# Reading a Basic Loop: An Antibody Fv Against a Helix-Turn-Helix Protein

The most distinctive feature of this site was an arginine in an exposed loop, next to a glycine and ringed by other basic side chains. It belonged to a helix-turn-helix domain-containing protein from *Campylobacter concisus*; the sequence studied may be one domain of it. The binder was an antibody Fv, a paired VH and VL.

Target sequence: MYLGKKESQLLEILCKNSPHVVTYDEIDHHLYKNETLSQDRIRSLVRDIRAKIPAICLKTVRGTGYKVE

Starting Fv, VH then VL: VH: QVQLQQSGPGLVKPSQTLSLTCGISGDSVSSSSYSWNWLRQSPSRGLEWLGRTYYRSSWRNDYAVSMKSRITINPDTSRNQFSLQLNSVTPEDTAVYYCAREPQYEPSSNIQYEVVWGRGTLVTVSS VL: QSVLTQPPSASGTPGQRVTISCSGSSSNIGVAEVNWYQQVPGKPPKLLIYYDNKRASGVSDRFSGSKSGTSASLAISGLQSEDEADYYCEAADDSTYSIVFGGGTKLTVL

This is the structural model for those sequences.
Amino acid sequence: MYLGKKESQLLEILCKNSPHVVTYDEIDHHLYKNETLSQDRIRSLVRDIRAKIPAICLKTVRGTGYKVE
Amino acid sequence: QVQLQQSGPGLVKPSQTLSLTCGISGDSVSSSSYSWNWLRQSPSRGLEWLGRTYYRSSWRNDYAVSMKSRITINPDTSRNQFSLQLNSVTPEDTAVYYCAREPQYEPSSNIQYEVVWGRGTLVTVSS
Amino acid sequence: QSVLTQPPSASGTPGQRVTISCSGSSSNIGVAEVNWYQQVPGKPPKLLIYYDNKRASGVSDRFSGSKSGTSASLAISGLQSEDEADYYCEAADDSTYSIVFGGGTKLTVL
């Protein structure tokens, strides 16, 4: 199983803050500091992490962000 | 108490634009704690989510994939309302249209989780 | 068709317990919390259950929700005539970044 750099960074902040939600803005700031927010990039990372780690409890908090339980 | 007041025409001709407005009392459309949603319920069947607008660092929109080419949802902070525009309507767009306020936070013992709905507006698309 | 699958109807007699199922996928119920709505004819939907199993304010403890895997269930115990309504499940869907509903279940109290 191989995670890309951004996938590893996302998983790191989610795990560090578990079980609390990490907001879209917090994810964007951590991964894409000083860049325009991109929901499509975040969604793609989450989709790929879930595909690569099927057993992960990566949850969607509608309208807020993501969390790992 | 938060209330949503819908307005707009009940009859629209095919190929025209459906326009609805949802006024908000008791809250601000710019509140980052909530999203502002449009939904509809068609005569042939149940509920469909159309899209939402919300403020989180900037104004954002999410639209249902099936509606994405035809839909626009806009906030109006000066009037404290949000609107739906649906282009190029057909009779299949006939439905009761709802606006709704949905929380953008996890529920907790200290914070109520409440979804507030407008009363609905029947829009008929017919020549 | 609706993204979440519900039986189109359910029935019971007063005092019975009935359940309404909601079947989804790994892109919605598998990763997101489920809400349940009650709709009486002529009115907008009313939130019954949120966050899989929490009752909305003013909702009787006769209503309960549960989730397992990619499926959710609404249970109504001590069935009463006023429970006759349409019931909808709802969840976020991460494949479309949208909100999805079940097709609804018409509950009849015999």
């Amino acid at each position: 199983m191989y995670l890309g750099k951004k996938e590893s960074q996302l998983l790191e902040i989610l795990c560090k803050n578990s079980p609390h939600v990490v907001t879209y803005d917090e994810i964007d700031h951590h991964l894409y500091k000083n860049e325009t927010l991109s929901q499509d990039r975040i969604r793609s990372l989450v989709r790929d992490i879930r595909a690569k780690i099927p057993a992960i409890c990566l949850k969607t908090v509608r309208g807020t962000g993501y969390k790992v339980e | 108490q938060v209330q949503l007041q819908q307005s707009g025409p009940g009859l629209v001709k095919p190929s025209q634009t459906l326009s609805l407005t949802c006024g908000i009392s008791g809250d601000s459309v710019s509140s980052s704690s909530y999203s502002w949603n449009w939904l509809r319920q068609s005569p042939s069947r149940g509920l469909e989510w159309l899209g939402r607008t919300y403020y989180r660092s900037s104004w954002r929109n999410d639209y249902a994939v099936s509606m994405k080419s035809r839909i626009t949802i806009n906030p109006d902070t000066s009037r404290n309302q949000f609107s739906l525009q649906l282009n190029s309507v057909t009779p299949e767009d006939t439905a009761v249209y709802y606006c709704a306020r949905e929380p953008q936070y996890e529920p907790s013992s200290n914070i109520q989780y409440e979804v507030v709905w407008g009363r609905g507006t029947l829009v008929t698309v017919s020549s | 068709q609706s993204v979440l699958t519900q039986p189109p109807s359910a029935s019971g007699t007063p005092g019975q317990r009935v359940t309404i199922s909601c079947s989804g996928s790994s892109s919605n119920i598998g990763v997101a919390e489920v809400n349940w709505y009650q709709q009486v004819p002529g009115k907008p939907p009313k939130l019954l259950i949120y966050y899989d199993n929490k009752r909305a304010s003013g909702v009787s403890d006769r209503f309960s929700g549960s989730k397992s895997g990619t499926s959710a269930s609404l249970a109504i115990s001590g069935l009463q005539s006023e429970d006759e309504a349409d019931y909808y499940c709802e969840a976020a869907d991460d494949s479309t970044y949208s909100i999805v509903f079940g097709g609804g279940t018409k509950l009849t109290v015999l």

Residues are numbered sequentially along each chain shown. The structures were modelled, and every change in binding described here is a model's prediction, not a laboratory observation.

The arginine was target Arg62. In the starting model it formed salt bridges with VH Glu102 and VL Glu90, and VL Ile99 packed against it. Nearby, VL Asp94 paired with target Arg50, and VH Glu106 with target Lys67. The site also had an acidic side: VH Arg60 paired with target Asp25, while VL Glu33 lay close to target Glu69, a like charge. Each mutant below is compared with the parent, the best design so far.

## VL Asp94Thr

Asp94, in CDR-L3, formed a salt bridge with target Arg50 and both hydrogen-bonded to and packed on target Thr60. The mutation put a smaller-charged role out of reach, since threonine is polar but neutral. The mutant was predicted to rank worse, and the parent was kept. No reliable placement emerged for Thr94. Losing the negative charge opposite Arg50 probably mattered.

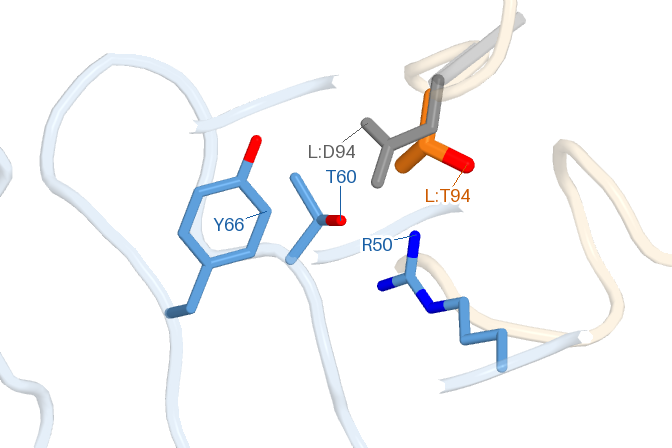
VL Asp94Thr laid onto the parent's pose, with the old side chain gray, the new one orange, and target Arg50, Thr60 and Tyr66 blue. Each close-up shows one of several predicted models, with close polar atoms joined by dashes; the text goes by what most predictions agree on, which may be fewer bonds.

## VH Tyr105Arg/VL Ile99Val

Tyr105, in CDR-H3, made only slight contact with target Thr64. Ile99, in CDR-L3, packed on target Arg62. The double mutant was expected to be a weaker binder than the parent, which stayed in place. Neither new side chain was positioned with confidence. Arginine added positive charge to an already basic site, and valine offered less surface for packing; either could have contributed, and the pair does not separate them.

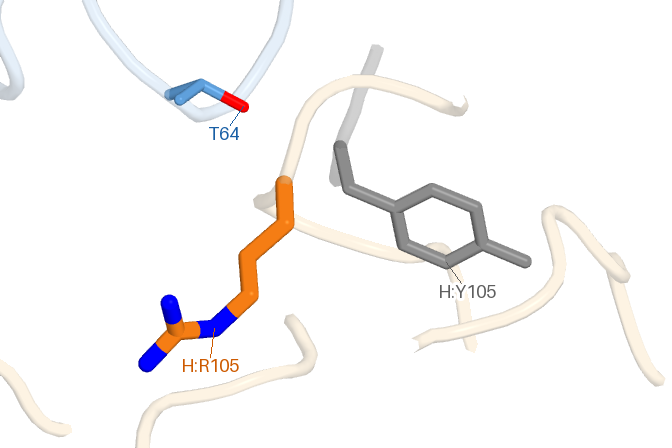
VH Tyr105Arg beside target Thr64.

## VL Glu33Tyr

Glu33, in CDR-L1, made a backbone hydrogen bond to target Arg62, while its side chain sat near the like charge of target Glu69. Replacing it with tyrosine was predicted to be advantageous, and this mutant became the new parent. The pose shifted. Tyr33 packed on target Lys59 and Lys67 and hydrogen-bonded to Lys67 and Glu69. The likely gain was a neutral aromatic side chain that could engage both the lysines and the glutamate without repelling the latter.

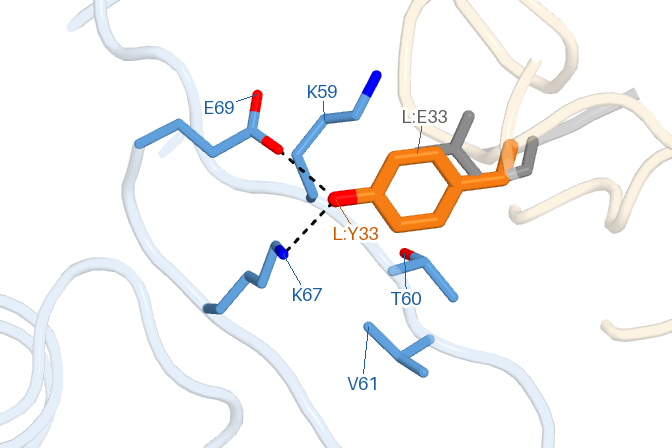
VL Glu33Tyr among target Lys59, Thr60, Val61, Lys67 and Glu69.

## VH Tyr105Ile/VL Tyr33Asp

Tyr105 still had only a marginal contact with target Thr64. Tyr33 carried the packing on target Lys59 and Lys67 and the hydrogen bonds to Lys67 and Glu69. Together the mutations were predicted to be severely damaging, and the parent was retained. The model gave no dependable contacts for either replacement. Aspartate lacks the aromatic ring and returns a negative charge to the neighborhood of Glu69, a plausible cause, although the share due to Tyr105Ile is unknown.

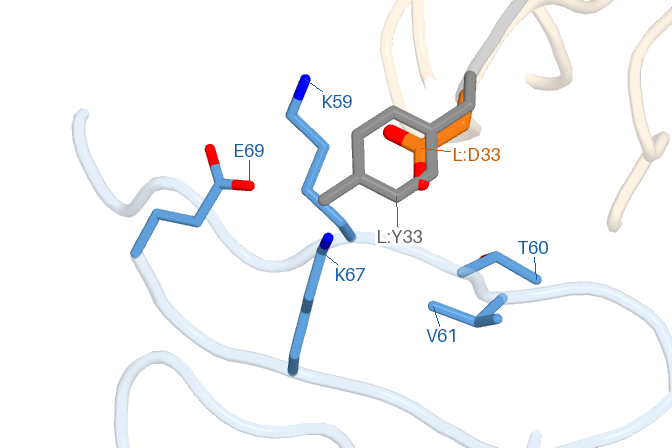
VL Tyr33Asp with target Lys59, Thr60, Val61, Lys67 and Glu69.

## VH Arg56Met/VL Ala92Arg

In the shifted pose, Arg56 of CDR-H2 packed on target Tyr24 and Asp25 and formed a salt bridge with Asp25. Ala92 of CDR-L3 lightly touched target Thr60 and Arg62. The double mutant ranked far worse in the predictions and was not carried forward. Neither new side chain had a trustworthy position. Methionine cannot pair with Asp25, and arginine at position 92 would bring positive charge toward Arg62; both effects may have counted.

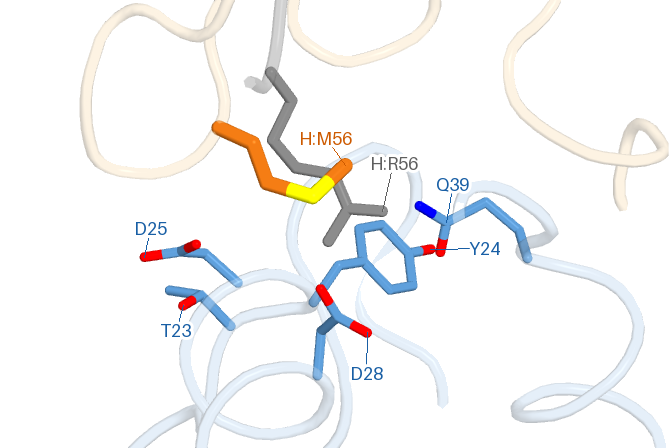
VH Arg56Met near target Thr23, Tyr24, Asp25, Asp28 and Gln39.

## VL Val31Thr

Val31, in CDR-L1, packed on target Arg50 and shared a backbone-to-backbone hydrogen bond with target Thr60. Threonine is similar in size but more polar. This single mutation was expected to produce a much weaker binder, so Val31 remained in the parent. The model did not settle on a placement for Thr31. Reduced hydrophobicity is one possible reason, but the contacts do not explain so large a loss.

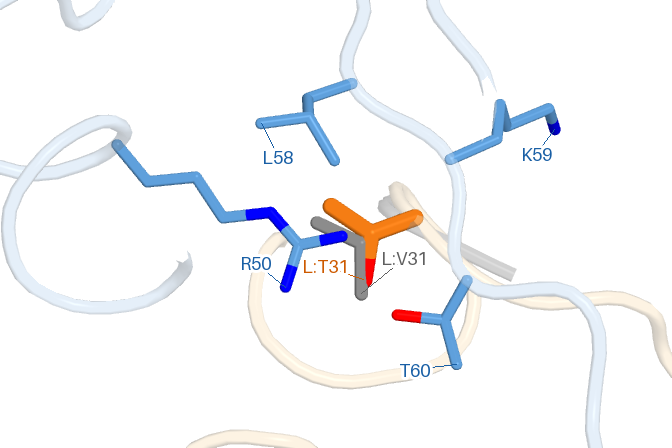
VL Val31Thr beside target Arg50, Leu58, Lys59 and Thr60.

## VL Ala92Asp/VL Tyr97Ala

Both mutations fell in CDR-L3. Ala92 lightly touched target Thr60 and Arg62, while Tyr97 packed on target Arg43. The double mutant was predicted to rank better and became the parent. Asp92 packed on Arg62 and formed a salt bridge with it; Ala97 still packed on Arg43. Other contacts were lost: Tyr33 no longer packed on target Lys67 or hydrogen-bonded to Glu69, and Asp94 no longer packed on Thr60. The new charge pairing with Arg62 may have outweighed these losses, but the two mutations were not tested apart.

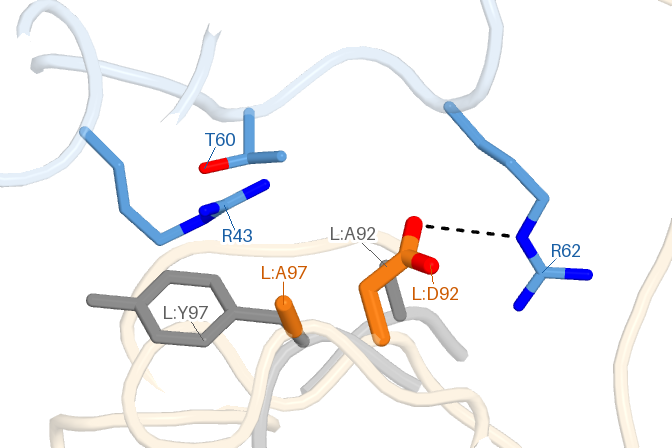
VL Ala92Asp/VL Tyr97Ala with target Arg43, Thr60 and Arg62.

## VL Val31Ala/VL Tyr33Leu

Val31 kept its packing on target Arg50 and its backbone pairing with Thr60. Tyr33 packed on target Lys59 and hydrogen-bonded to Lys67. Trimming the first and replacing the second with leucine was predicted to be highly damaging, and the parent stood. Neither replacement was placed with confidence. Alanine offers less packing surface, and leucine cannot make the side-chain hydrogen bonds available to tyrosine; the loss cannot be divided between them.

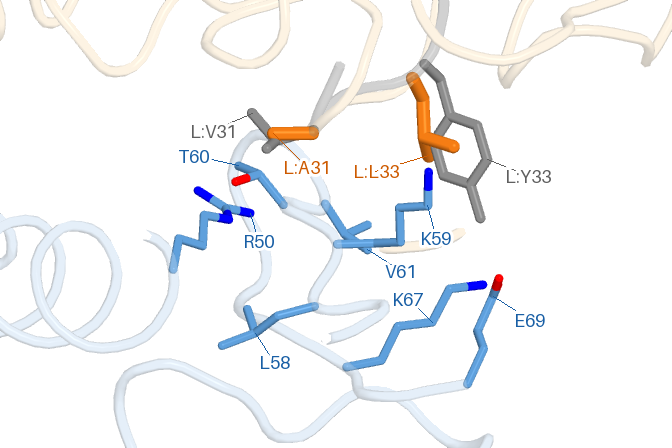
VL Val31Ala/VL Tyr33Leu with target Arg50, Leu58, Lys59, Thr60, Val61, Lys67 and Glu69.

## VL Ala97Arg

Ala97, small and neutral, packed on target Arg43. Substituting arginine gave a mutant expected to be a weaker binder, and the alanine was kept. Arg97 did form a new salt bridge, with target Asp40, but this was evidently not enough in the model. Bringing a second positive charge into the region of Arg43 may have offset the benefit.

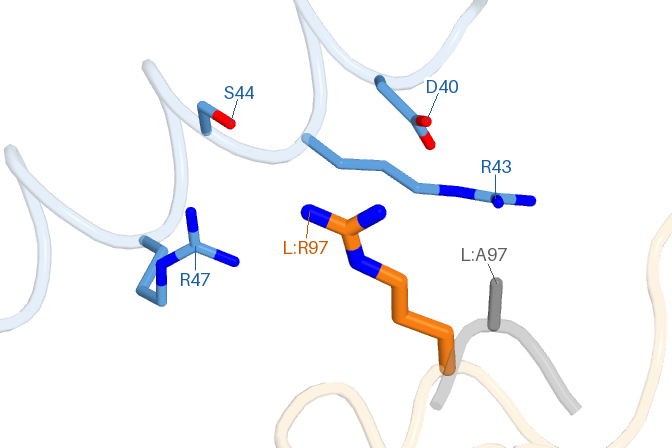
VL Ala97Arg near target Asp40, Arg43, Ser44 and Arg47.

## VH Glu106Leu/VL Asp92Arg

Glu106, in CDR-H3, packed on target Val21 and Val61 and formed a salt bridge with target Lys67. Asp92 packed on and paired with target Arg62. The double mutant was predicted to rank far worse, leaving the parent unchanged. No firm placement was found for either side chain. Both mutations removed an acid facing a basic residue, and Asp92Arg reversed the charge, so lost electrostatic attraction is the likely theme, whatever each one's share.

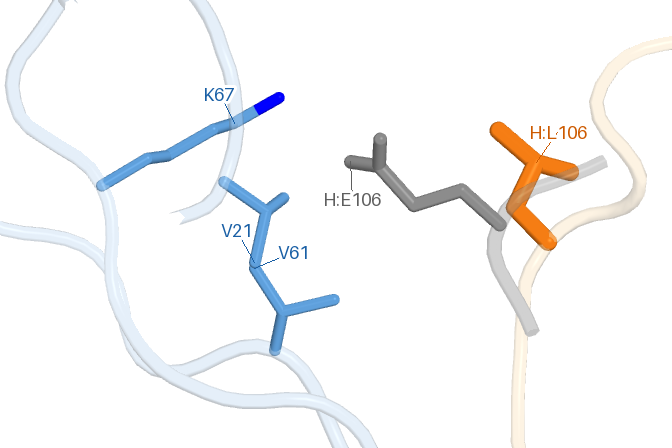
VH Glu106Leu laid onto the parent's pose, with target Val21, Val61 and Lys67.

## VL Glu90Asp

Glu90, in CDR-L3, formed a salt bridge with target Arg62. Aspartate keeps the charge on a shorter side chain. The mutation was predicted to be advantageous and was carried forward. Asp90 preserved the salt bridge. Elsewhere, VH Tyr105 gained a backbone hydrogen bond to target Thr64, and VL Tyr33 recovered its packing on Lys67 and hydrogen bond to Glu69. The shorter acid may simply have allowed a better overall fit.

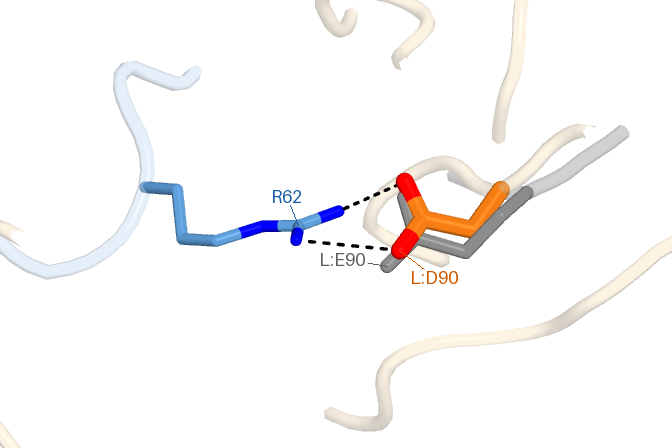
VL Glu90Asp facing target Arg62.

## VH Tyr54Ile/VL Asp94Glu

Tyr54, in CDR-H2, hydrogen-bonded to target Gln39. Asp94 formed a salt bridge with target Arg50 and a hydrogen bond to Thr60. The double mutant was expected to be a stronger binder and became the parent. Ile54 made only a slight contact with target Gly63. Glu94, however, formed salt bridges with both Arg43 and Arg50, and hydrogen-bonded to and packed on Thr60 and Tyr66.

CDR-H2 also rearranged. Arg60 now packed on target Tyr24 and Gln39 and hydrogen-bonded to the backbone of Gly63, while Arg56 lost its packing on Asp25 and its bond to the Gly63 backbone, and Ser57 lost its hydrogen bond to Asp25. The longer acid's wider reach is a plausible source of the gain, but the contribution of Tyr54Ile remains unresolved.

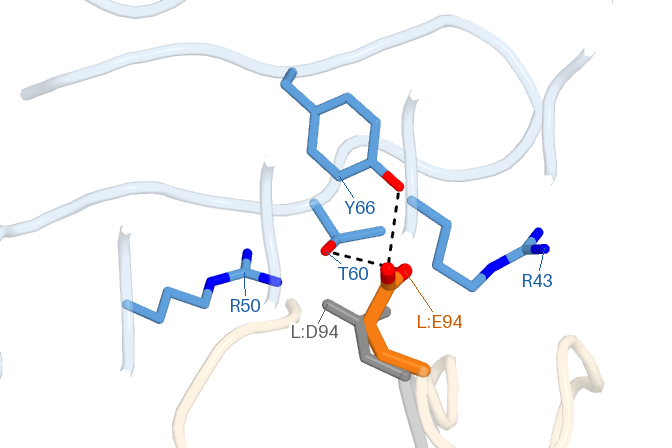
VL Asp94Glu with target Arg43, Arg50, Thr60 and Tyr66.

## VH Glu106Phe/VL Tyr51Arg

Glu106 packed on target Val21, hydrogen-bonded to its backbone and held the salt bridge with Lys67. Tyr51, in CDR-L2, grazed target Val61 and Lys67. The mutant was predicted to rank worse, and the parent was retained. Neither Phe106 nor Arg51 kept a lasting contact with the target. Phenylalanine cannot replace the charge opposite Lys67, and arginine adds a like charge near it; the test does not apportion the blame.

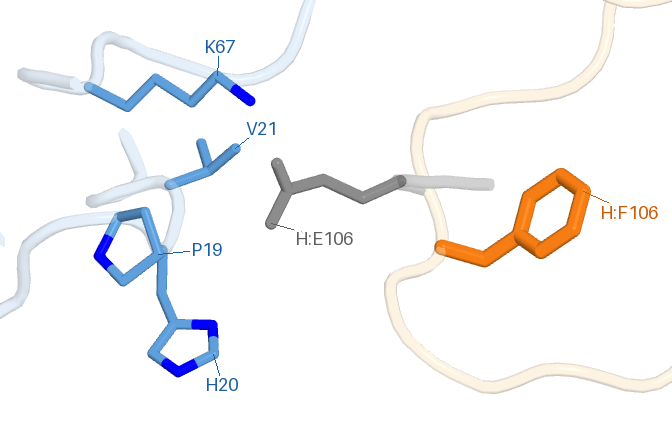
VH Glu106Phe near target Pro19, His20, Val21 and Lys67.

## VH Arg60Glu/VL Tyr51Arg

Arg60 packed on target Tyr24 and Gln39 and hydrogen-bonded to the backbone of Gly63. Tyr51 again had only its slight contacts with target Val61 and Lys67. This combination was predicted to be damaging and was not adopted. Glu60 hydrogen-bonded to Gln39 but lay close to the like charge of Asp25, a likely penalty; Arg51 found no stable contact. VH Arg56 did regain packing on Tyr24 and a hydrogen bond to the Gly63 backbone, and VH Tyr105 packed on Thr64, yet the ranking still fell.

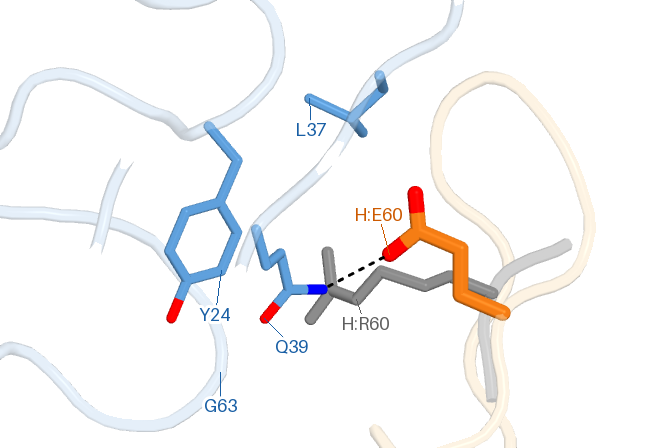
VH Arg60Glu with target Tyr24, Leu37, Gln39 and Gly63.

## VH Arg52Pro/VL Tyr51Lys

Arg52, in CDR-H2, brushed against target Arg62 and Gly63; Tyr51 did the same with Val61 and Lys67. Despite these modest contacts, the double mutant was expected to be a far weaker binder, and the parent was kept. Neither new residue held a persistent contact. Arg56 took over packing on Tyr24 and bonding to the Gly63 backbone as Arg60 lost both. Proline's rigidity may have disturbed the loop, and lysine added positive charge near Lys67, but the contacts do not settle the cause.

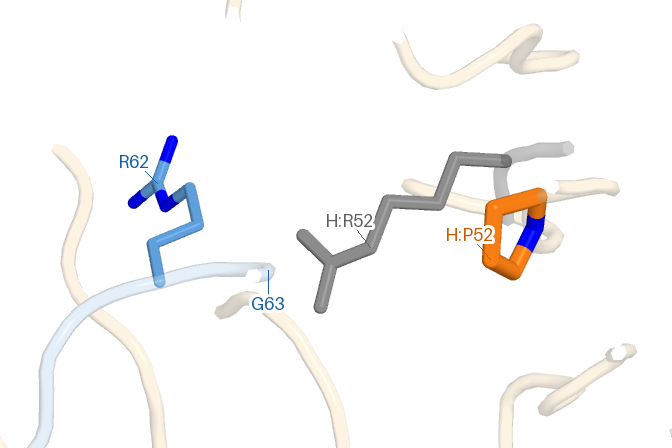
VH Arg52Pro beside target Arg62 and Gly63.

## VL Ala91Gln

Ala91, in CDR-L3, made only a slight contact with target Arg62. Glutamine is larger and polar. Even so, this single mutation was predicted to be severely damaging, and alanine stayed in the parent. Gln91 touched Arg62 just as lightly as before, so the contacts offer no explanation. Crowding by the bulkier side chain is possible, but unproven.

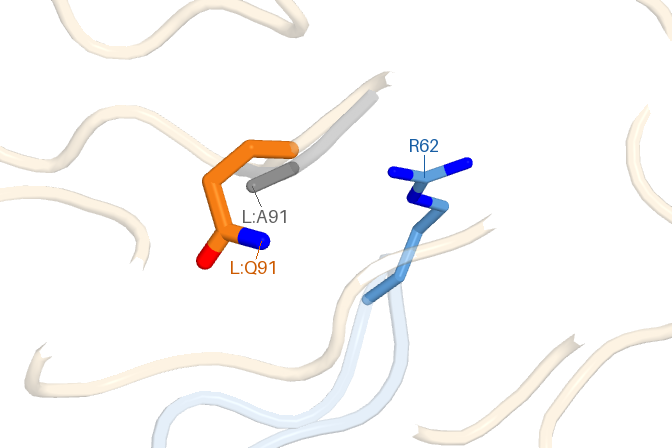
VL Ala91Gln near target Arg62.

## VH Glu102Tyr/VL Val31Phe

Glu102, in CDR-H3, formed a salt bridge with target Arg62. Val31 packed on target Arg50 and paired backbone to backbone with Thr60. The double mutant ranked far worse in the predictions, and the parent was retained. Tyr102 barely met Arg62, whereas Phe31 kept both of Val31's contacts. VH Gln104 gained a backbone hydrogen bond to Thr64; VL Glu94 gained packing on Arg43 but lost it on Thr60. The missing salt bridge with Arg62 is the clearest candidate, though Phe31 cannot be cleared.

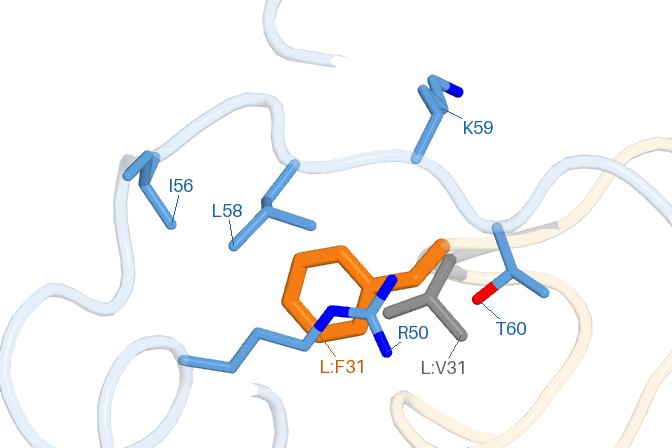
VL Val31Phe with target Arg50, Ile56, Leu58, Lys59 and Thr60.

## The Resulting Fv

The best design was the parent that emerged from VH Tyr54Ile/VL Asp94Glu. It also carried VL Glu33Tyr, Ala92Asp, Tyr97Ala and Glu90Asp, and was predicted to rank far better than the starting Fv.

Final Fv, VH then VL: VH: QVQLQQSGPGLVKPSQTLSLTCGISGDSVSSSSYSWNWLRQSPSRGLEWLGRTIYRSSWRNDYAVSMKSRITINPDTSRNQFSLQLNSVTPEDTAVYYCAREPQYEPSSNIQYEVVWGRGTLVTVSS VL: QSVLTQPPSASGTPGQRVTISCSGSSSNIGVAYVNWYQQVPGKPPKLLIYYDNKRASGVSDRFSGSKSGTSASLAISGLQSEDEADYYCDADDESTASIVFGGGTKLTVL

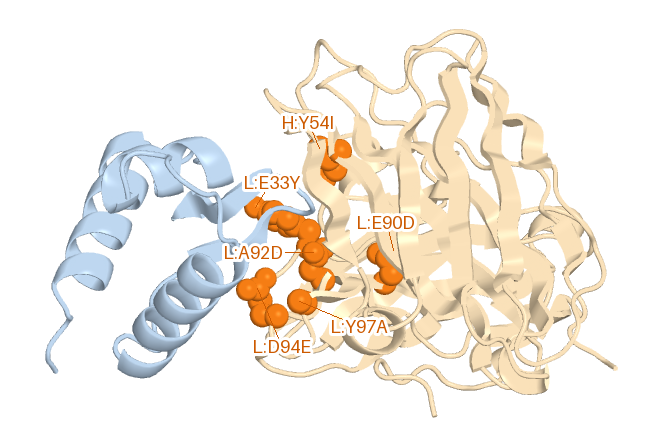
The whole final complex, with the target pale blue, the binder pale orange, and the side chains that differ from the start shown as orange spheres.

## What This Target Wants from a Binder

The predictions favor acids facing the basic surface. In the final model, VH Glu102 and VL Asp90 and Asp92 surrounded target Arg62, VL Glu94 bridged Arg43 and Arg50, and VH Glu106 held Lys67. Length mattered as well as charge: aspartate was preferred at VL 90, while glutamate at VL 94 arrived with an improvement shared with another mutation. Neutral replacements at VL 94, VH 102 and VH 106 all ranked worse, though only the one at VL 94 was tested alone.

At VL 33, the predictions favor tyrosine, which served Lys59, Lys67 and Glu69 together; glutamate, aspartate and leucine all fared worse, the last two in combinations. At VL 31 they favor valine: threonine alone was damaging, and alanine and phenylalanine appeared only in losing pairs. Small alanines suit VL 91 and 97, where glutamine and arginine, respectively, ranked worse.

VH Arg60 suits the patch formed by Tyr24, Gln39 and the Gly63 backbone, and glutamate there risks repulsion from Asp25. Extra positive charge on the side facing Arg43, Arg62 and Lys67 is best avoided: every such mutant ranked worse, although most carried a second mutation.